Biochemist: The target is DnaJ homolog subfamily B member 9, or a portion of it: MANKRDYYEILGIKRNASEKEIKKAFRNLAIKYHPDKNKDPGAEDKFREIATAYDVLSDKEKRKQYDQFGETDNMANKFTNANFQDIFSNFEDIFQMW

The starting binder is an antibody Fv: VH: EVQLVESGGGVVQPGRSLRLSCAASGFTDNILGMHWVRQAPGKGPEWVAVIIVMFNSIHSADSVKGRFTISRDNSFNTLYLQMNSLGPEDTAVYYCARVGYEIDSDGEVNIKHFWGQGTLVTVSS VL: QSVLTQPPSVSGAPGQRVTISCTGSSSFNLEEEDVHWYQQLPGRAPKLLIFDDDDRPSGVPDRFSGSKSGTSASLAITGLQTEDEAYYYCQSADTSKFVQVFGGGTKVTVL

Computed backbone of the complex, before any changes:
């Protein structure tokens, strides 16, 4: 069994985090790992990991399932092999900053 | 010192066009987006348009869609608003607003907002 | 397009607390969208005062605070001072439509 980091740990938030806290954590991490600013090897893999966690925790039903049963293959595979641009385009709405 | 300076405002007749500019200088943070926001006399602000730099995407208010076009130059120093088919309802002070970020020594992302002082557009026959 | 509703004015004596409400509509629910607050002094551009419901930018005094409960947001000013006399606007986004919306504004008068 592979050791996987918990989605709450990946976003750096508590298990009882509010929807607002989840959104804010993802937005800050996405900025941090954006390829325009972050050239580290593995930044894309890190971003994929962050996006996977957010996709699950930001949806009430997926979060409930994750909290009860842990990560499923459908959750884990959503962004497999997707590049930065493809993943990032899913989240434009949370970057409608003023 | 950071500055956003709007220019290009003036008095024009209905049906005419104007092009507004917003010159940015002194910014050391990373850009996230730029907006045009207008404020008619005695009223609250009304959002007009945005460039979301991270997505290279543009969005505008329904009230100006098809008539106004937001753009910027490749140097990221100047924002434009092309305003066509102007009417009296477009009379307002037009503000340029910039959203940026810095990453502090603790690794925290800090969002920065800055507004220019505005340029007045008056549409009058 | 949604409309954010604010009271037209509130007033208080120096040292007192005032609150300003910001309410969405049947077509725009604030509960799931971030609310931001701006102060506008006469003849000046708006200045960000509170963002993301309750976060305060560096340099904004802690006597300004924001909150949101259900479909309503609130800005509180404690220890009211004469320089707080200004217009205050709430702002949010309808993220499904990629649009920004502002409230009509509240004049704060210091008595």
């Amino acid at each position: 069994m592979a050791n996987k980091r918990d989605y709450y740990e990946i976003l750096g938030i508590k298990r009882n985090a509010s929807e607002k806290e989840i959104k804010k954590a993802f937005r800050n991490l996405a900025i941090k790992y954006h390829p325009d600013k972050n050239k580290d090897p593995g930044a894309e893999d890190k971003f994929r990991e962050i996006a996977t966690a957010y996709d699950v925790l930001s949806d009430k039903e997926k979060r409930k399932q994750y909290d009860q049963f842990g990560e499923t293959d459908n959750m884990a595979n959503k962004f497999t092999n997707a590049n930065f641009q493809d993943i990032f385009s899913n989240f434009e709405d949370i970057f409608q900053m003023w | 010192e950071v500055q956003l300076v709007e220019s290009g405002g003036g008095v024009v007749q209905p049906g005419r066009s104007l092009r507004l500019s917003c010159a940015a200088s002194g910014f050391t943070d990373n850009i996230l987006g730029m907006h045009w926001v207008r404020q008619a006399p005695g009223k609250g602000p009304e959002w007009v348009a945005v460039i979301i730099v991270m997505f290279n995407s543009i969005h505008s208010a329904d009230s100006v869609k098809g008539r106004f076009t937001i753009s910027r130059d490749n140097s990221f120093n100047t924002l434009y608003l092309q305003m066509n088919s102007l009417g009296p309802e477009d009379t307002a002070v037009y503000y340029c607003a910039r959203v940026g970020y810095e990453i502090d020594s603790d690794g925290e992302v800090n969002i920065k907002h800055f507004w220019g002082q505005g340029t007045l557009v008056t549409v009058s026959s | 397009q949604s409309v954010l509703t604010q009271p037209p004015s509130v007033s208080g004596a120096p040292g007192q607390r005032v609150t300003i409400s910001c309410t969405g509509s049947s077509s725009f629910n604030l509960e799931e969208e971030d609310v931001h607050w701006y102060q506008q002094l006469p003849g000046r551009a708006p200045k960000l005062l509170i963002f993301d419901d309750d976060d305060r930018p560096s340099g904004v005094p802690d006597r300004f605070s924001g909150s949101k409960s259900g479909t309503s947001a609130s800005l509180a000013i404690t220890g009211l001072q004469t320089e707080d006399e200004a217009y205050y606007y709430c702002q949010s986004a309808d993220t499904s439509k990629f649009v920004q919306v502002f409230g009509g504004g509240t004049k704060v008068t210091v008595l």

Where do they meet?

Structural biologist: At a site with a basic helical stretch from Lys20 to Lys32, a loop containing His34 and Asp36, and a C-terminal segment mixing aromatic and acidic residues, from Phe88 to Trp98. All structures and binding effects here are computed, not measured. Numbering is sequential along each chain. Binder residues carry HC or LC, for heavy or light chain; the rest are the target's. Each step edits the reference, meaning the best design so far.

Biochemist: Is HC isoleucine 52 to glutamate, with LC glutamate 32 to leucine, an improvement or a regression?

Structural biologist: Neither; it is predicted to perform on par, so the reference stays. HC Ile52 rests against Glu92 and Gln96, which the glutamate only grazes. LC position 32 loses a faint contact with Lys23. Neither edit finds a new partner.

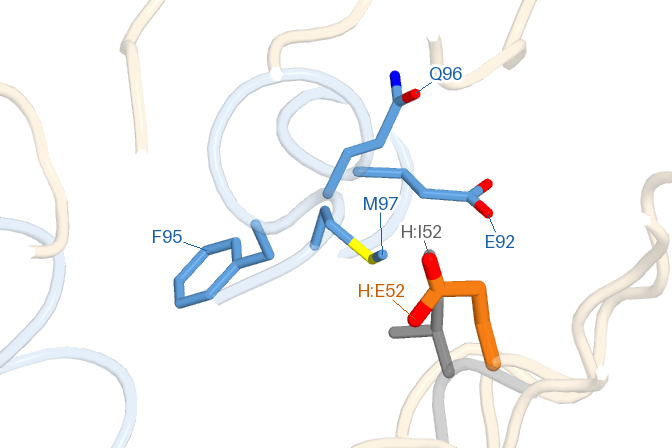
HC isoleucine 52 to glutamate near target Glu92, Phe95, Gln96 and Met97, with the old side chain gray, the new one orange and target residues blue. Each close-up shows one of several predicted models, with close polar atoms joined by dashes; the description keeps to bonds found in a majority of the models.

Biochemist: Which way would HC isoleucine 111 to threonine and LC threonine 95 to serine move binding?

Structural biologist: Predicted binding stays put, and neither is kept. HC Thr111 loses isoleucine's contact with Trp98. LC Ser95 gives up packing on Asp93 and Gln96 but keeps its backbone hydrogen bond to Gln96. The lost packing seems dispensable.

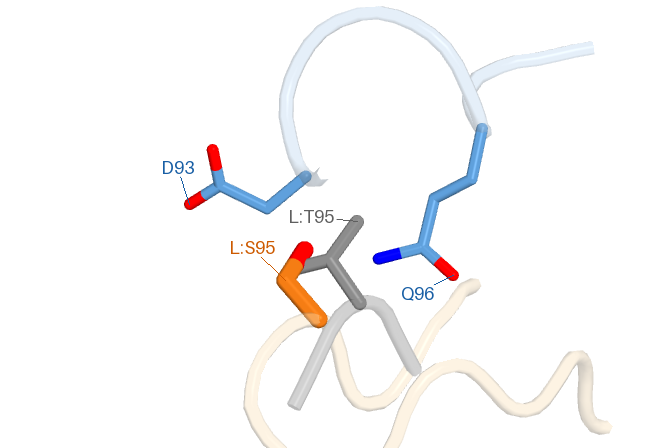
LC threonine 95 to serine, with target Asp93 and Gln96.

Biochemist: Do HC isoleucine 52 to arginine and HC methionine 54 to lysine impair binding?

Structural biologist: No, they improve predicted binding, and this becomes the reference. Where isoleucine only packed, HC Arg52 forms a salt bridge with Glu92, hydrogen-bonds to the backbone of Phe95, Gln96 and Trp98, and lies against the last two. HC Lys54 keeps methionine's contacts with His34 and Phe88, trades Ile31 and Phe95 for Trp98, and pairs with Asp36. Both plausibly suit acids set beside aromatics, offering a long stem and a positive tip.

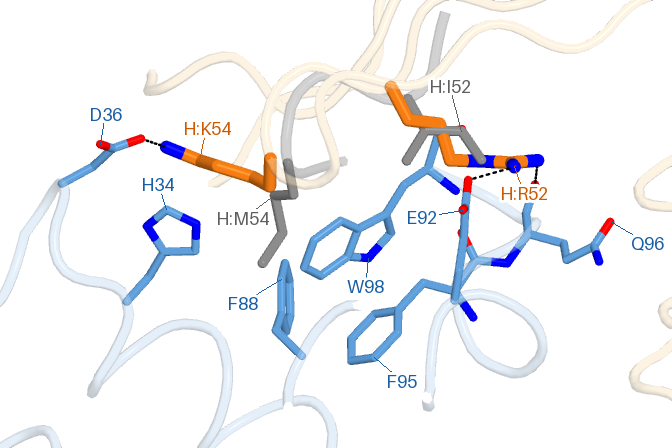
HC isoleucine 52 to arginine and methionine 54 to lysine, with target His34, Asp36, Phe88, Glu92, Phe95, Gln96 and Trp98.

Biochemist: Is HC asparagine 30 to isoleucine, with HC serine 57 to arginine, better or worse?

Structural biologist: Far worse, by prediction. HC Ile30 touches Lys37 more firmly, and HC Arg57 replaces serine's hydrogen bond to Glu92 with a salt bridge. But HC Leu32 and HC Lys54 lose Trp98, so the new contacts may disturb more valuable packing.

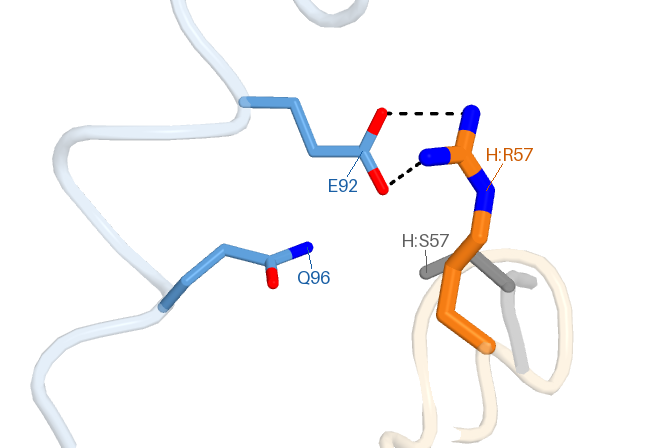
HC serine 57 to arginine, with target Glu92 and Gln96.

Biochemist: Where do HC valine 99 to isoleucine and LC aspartate 55 to glycine take binding?

Structural biologist: Downward, in the model. HC Ile99 still meets Trp98, but HC His35 and HC Arg52 no longer pack on it. LC Gly55 forfeits salt bridges to Lys20 and Lys24. Crowding or lost charge could each be responsible.

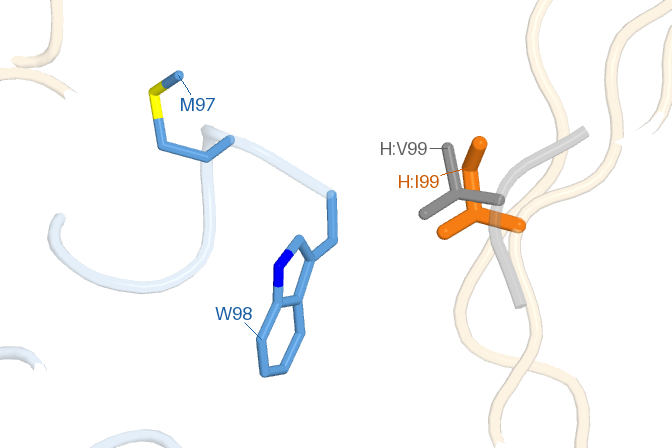
HC valine 99 to isoleucine, with target Met97 and Trp98.

Biochemist: Does binding suffer from HC leucine 32 to valine and HC serine 57 to lysine?

Structural biologist: Yes, the predicted loss is large. HC Val32 touches Phe95 instead of Trp98, and HC Lys57 barely reaches Glu92, losing serine's hydrogen bond. HC Arg52 and HC Lys54 also stop packing on Trp98. A nearby acid apparently isn't enough to make a positive charge useful.

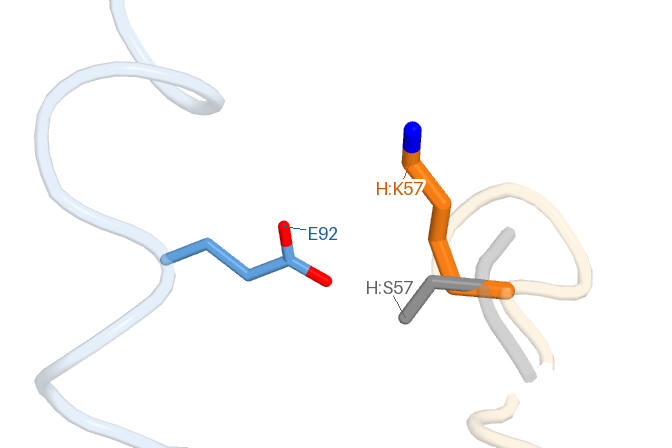
HC serine 57 to lysine, with target Glu92.

Biochemist: Are LC aspartate 55 to glutamate and LC threonine 95 to serine a gain or a setback?

Structural biologist: A predicted gain, and both enter the reference. LC Glu55 keeps the bridge to Lys24 and drops Lys20, which LC Asp53 picks up. LC Ser95 exchanges threonine's contacts with Gln96 for a hydrogen bond to the Asp93 backbone. The acids may now share the lysines better, but neither edit can be credited alone.

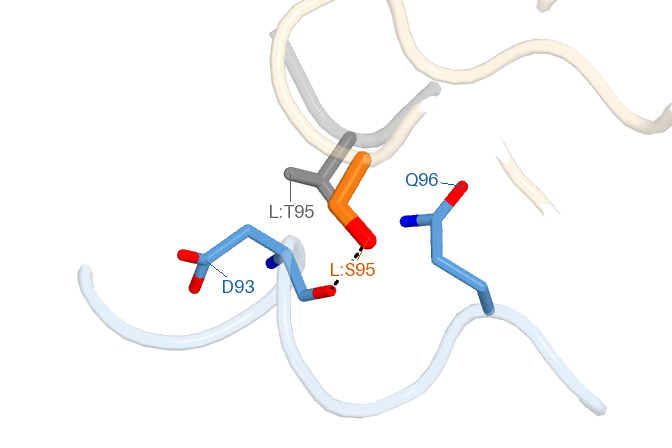
LC threonine 95 to serine, with target Asp93 and Gln96.

Biochemist: In what direction do HC lysine 54 to methionine and LC aspartate 34 to glutamate move binding?

Structural biologist: The prediction goes down. HC Met54 regains Ile31 and Phe95 but loses Asp36 and Trp98, and HC Arg52 loses Trp98 too. LC Glu34 preserves the bridges to Lys23 and Arg27, which makes removing the lysine the likelier cause.

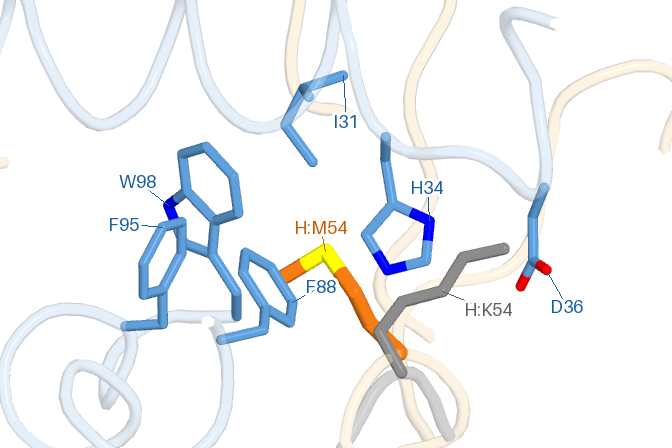
HC lysine 54 to methionine, with target Ile31, His34, Asp36, Phe88, Phe95 and Trp98.

Biochemist: Is binding impaired by LC glutamate 32 to lysine with LC aspartate 34 to glutamate?

Structural biologist: No, predicted binding is left intact, and the reference stays. LC Lys32 removes a like-charge pairing with Glu19 and hydrogen-bonds through its backbone to Lys23. LC Glu34 holds both bridges. That repulsion seems to matter little.

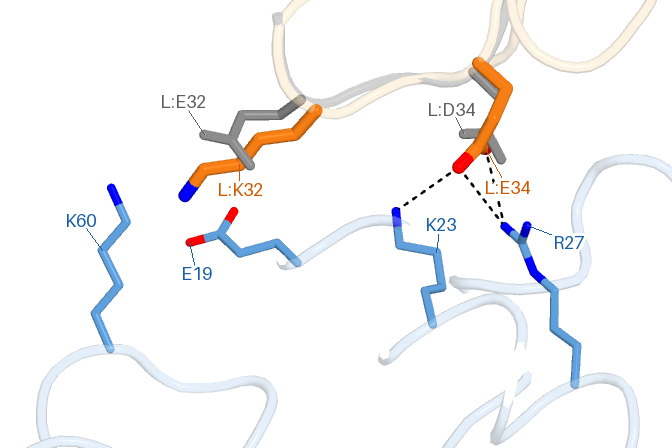
LC glutamate 32 to lysine and aspartate 34 to glutamate, with target Glu19, Lys23, Arg27 and Lys60.

Biochemist: Does HC serine 57 to threonine, with LC aspartate 34 to glutamate, improve on the reference or fall behind?

Structural biologist: Neither; it is modelled as level and isn't adopted. HC Thr57 keeps the hydrogen bond to Glu92 and adds packing there, while LC Glu34 again bridges Lys23 and Arg27. A small hydroxyl and an acid, respectively, appear sufficient.

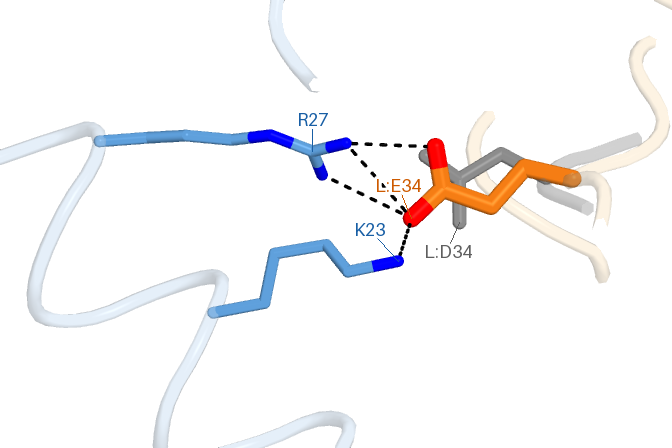
LC aspartate 34 to glutamate, with target Lys23 and Arg27.

Biochemist: Which way does binding go with HC leucine 32 to isoleucine and HC valine 109 to histidine?

Structural biologist: Sharply downward, as predicted. HC Ile32 still touches Trp98, and HC His109 retains Asn28 and Ile31 but loses Lys32. HC His35 and HC Arg52 no longer pack on Trp98, suggesting that one of the new shapes unsettles that pocket.

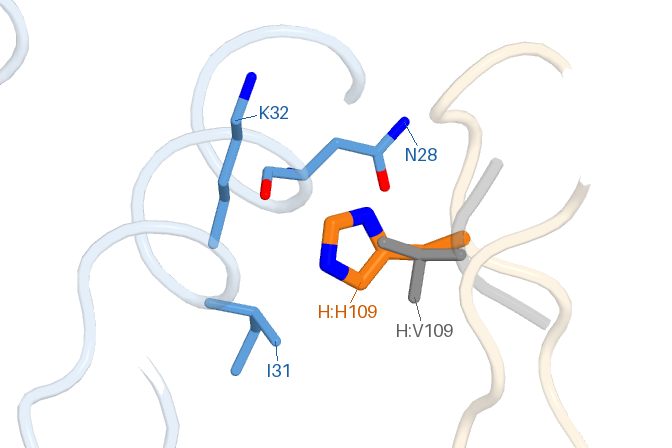
HC valine 109 to histidine, with target Asn28, Ile31 and Lys32.

Biochemist: Do HC tyrosine 101 to histidine and LC valine 99 to threonine hurt binding?

Structural biologist: Yes, predicted binding is impaired. HC His101 still packs on Ile31, and LC position 99 only brushes Gln96 either way, so the direct contacts don't explain it. Elsewhere, HC His35 and HC Lys54 let go of Trp98.

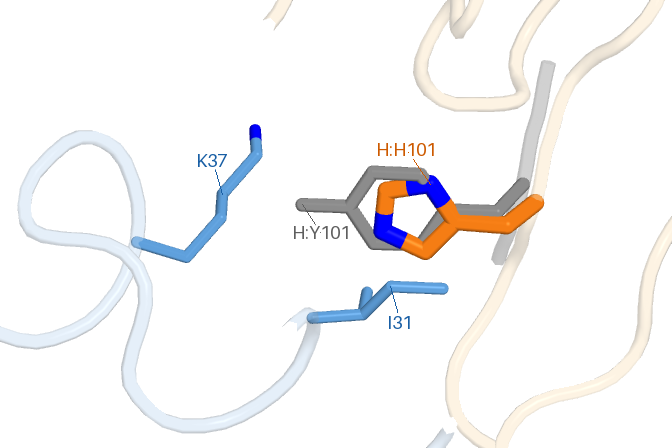
HC tyrosine 101 to histidine, with target Ile31 and Lys37.

Biochemist: Are LC histidine 36 to glutamine and LC aspartate 53 to leucine an improvement or a regression?

Structural biologist: A predicted regression. LC Gln36 keeps the contact with Met97, although HC His113 loses its own. LC Leu53 merely leans on Lys20 where aspartate formed a salt bridge, and LC Asp52 loses its backbone hydrogen bond there. Hydrophobic contact may be a poor substitute for charge on this helix.

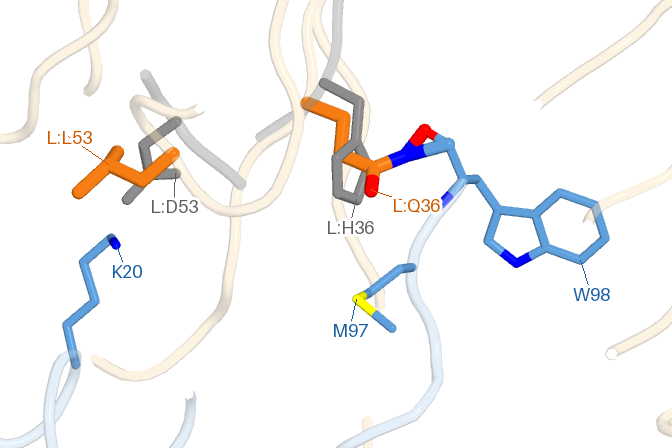
LC histidine 36 to glutamine and aspartate 53 to leucine, with target Lys20, Met97 and Trp98.

Biochemist: How would HC phenylalanine 55 to methionine and LC glutamate 55 to aspartate shift binding?

Structural biologist: Far downward, computationally. HC Met55 still touches Phe88, Glu92, Phe95 and Trp98, loses Ser89, and gains a backbone hydrogen bond to Gln85. LC Asp55 keeps Lys24, but LC Asp53 loses its bridge to Lys20. A flexible chain may fit among aromatics less well than a ring, though the reversion could contribute.

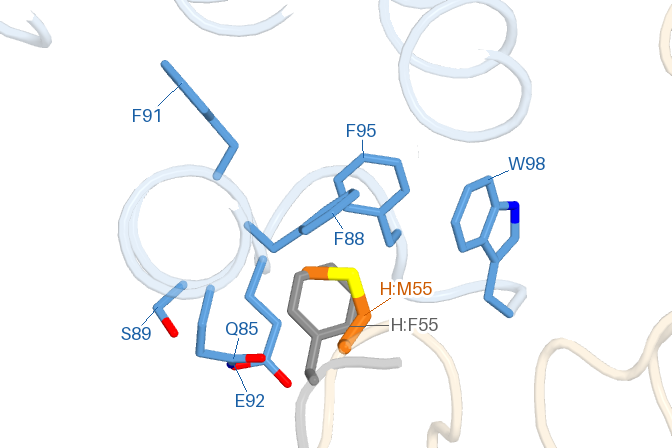
HC phenylalanine 55 to methionine, with target Gln85, Phe88, Ser89, Phe91, Glu92, Phe95 and Trp98.

Biochemist: Do HC serine 57 to tyrosine and HC isoleucine 111 to leucine weaken binding?

Structural biologist: Yes, severely in the prediction. HC Ser57 bonded to Glu92, and HC Ile111 grazed Ile31 and Trp98, but this variant's placement is too uncertain to read new contacts. With the arginine and lysine variants, it hints that HC position 57 dislikes bulk.

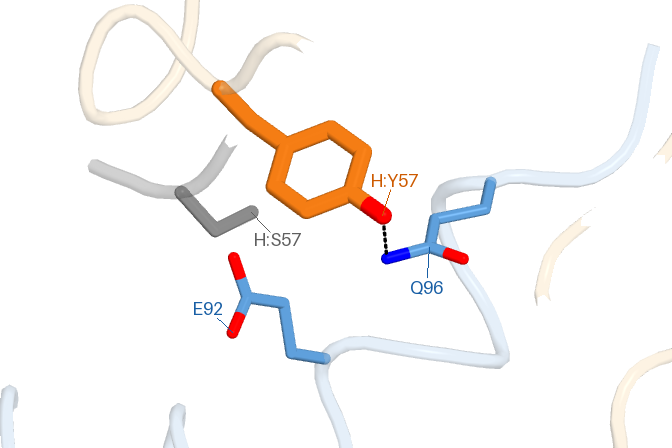
HC serine 57 to tyrosine, with target Glu92 and Gln96.

Biochemist: Is HC arginine 52 to lysine, with LC aspartate 52 to methionine, an advance or a setback?

Structural biologist: A large predicted setback. HC Lys52 loses Glu92 and Trp98 and keeps only Phe95 as a hydrogen-bond partner, probably because an amine can't span what arginine's broad guanidinium does. LC Met52 packs on Lys23 and Arg27 but gives up the Arg27 salt bridge, so both edits are suspect.

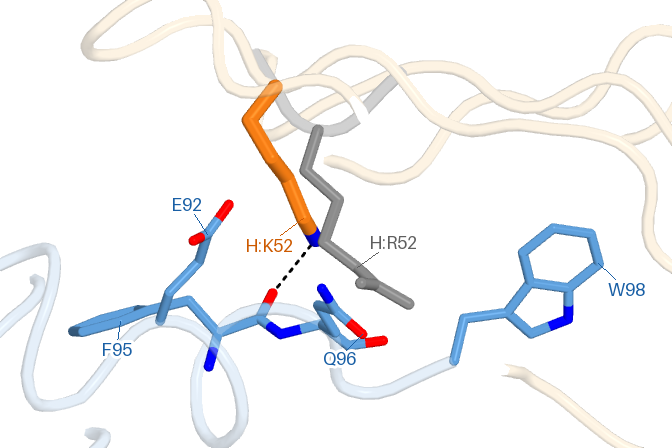
HC arginine 52 to lysine, with target Glu92, Phe95, Gln96 and Trp98.

Biochemist: In what direction do HC glycine 107 to glutamate and HC isoleucine 111 to threonine send binding?

Structural biologist: Steeply down, by the computed result. HC Glu107 keeps glycine's backbone hydrogen bond to Lys32, and HC Thr111 moves onto Met97. The binder shifts, and HC Leu32 and HC His35 lose contacts with Trp98. The threonine was tolerated earlier, so the loop may need glycine's flexibility, although the reference has since changed.

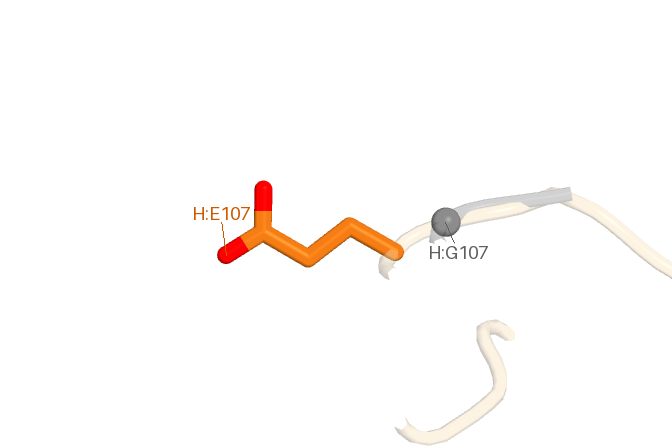
HC glycine 107 to glutamate, with no target residue near enough to draw.

Biochemist: Do HC phenylalanine 55 to tyrosine and LC glutamate 55 to valine impair binding?

Structural biologist: Yes, the expected loss is large. HC Tyr55 keeps Phe88 and reaches Gln85 but leaves Ser89, Glu92, Phe95 and Trp98, perhaps because its hydroxyl fits poorly there. LC Val55 also abandons the Lys24 bridge.

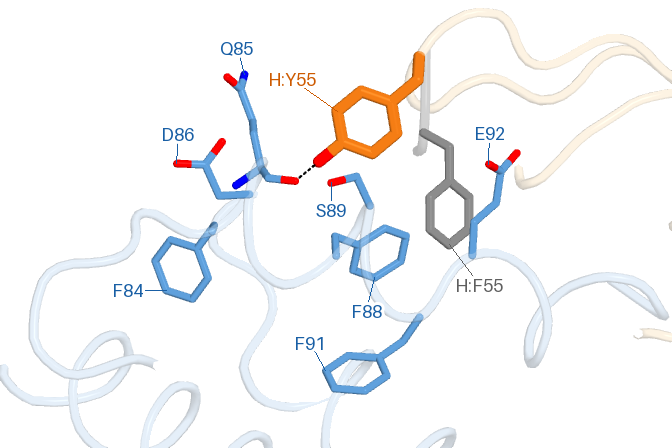
HC phenylalanine 55 to tyrosine, with target Phe84, Gln85, Asp86, Phe88, Ser89, Phe91 and Glu92.

Biochemist: Which design is best overall?

Structural biologist: The one carrying HC Arg52, HC Lys54, LC Glu55 and LC Ser95. It is predicted to bind far better than the start, with a confidently modelled interface: VH: EVQLVESGGGVVQPGRSLRLSCAASGFTDNILGMHWVRQAPGKGPEWVAVIRVKFNSIHSADSVKGRFTISRDNSFNTLYLQMNSLGPEDTAVYYCARVGYEIDSDGEVNIKHFWGQGTLVTVSS VL: QSVLTQPPSVSGAPGQRVTISCTGSSSFNLEEEDVHWYQQLPGRAPKLLIFDDDERPSGVPDRFSGSKSGTSASLAITGLQTEDEAYYYCQSADSSKFVQVFGGGTKVTVL

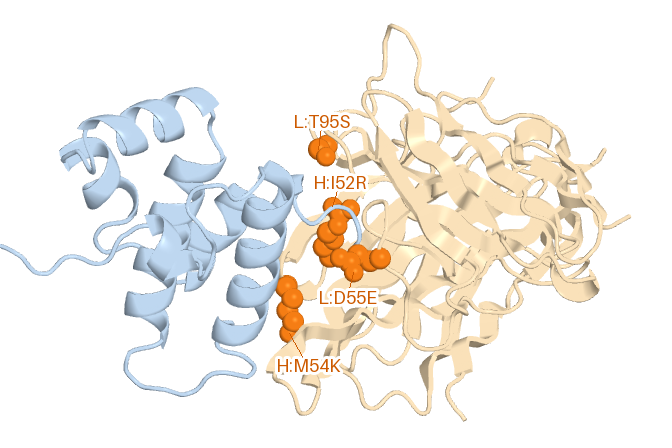
The whole final complex, target pale blue and binder pale orange, with side chains that differ from the start as orange spheres.

Biochemist: So what does this target want?

Structural biologist: The predictions favor a snug enclosure around Trp98, built from HC Leu32, His35, Arg52, Lys54, Phe55 and Val99. Arginine at HC 52 ties Glu92 to the target's C-terminal backbone, lysine at HC 54 reaches Asp36, and phenylalanine at HC 55 packs among the aromatics. HC 57 suits a small hydroxyl facing Glu92, and LC Ser95 meets Asp93. HC Tyr101, Gly107 and Val109 hold the Asn28 to Lys32 stretch, while acids at LC 34 and 52 to 55 match Lys20, Lys23, Lys24 and Arg27.

The predictions disfavor long or bulky residues at HC 57, neutralizing those acids, replacing HC Gly107, and gaining a contact at the expense of the Trp98 pocket. Since the edits come in pairs, each single-position preference remains an inference.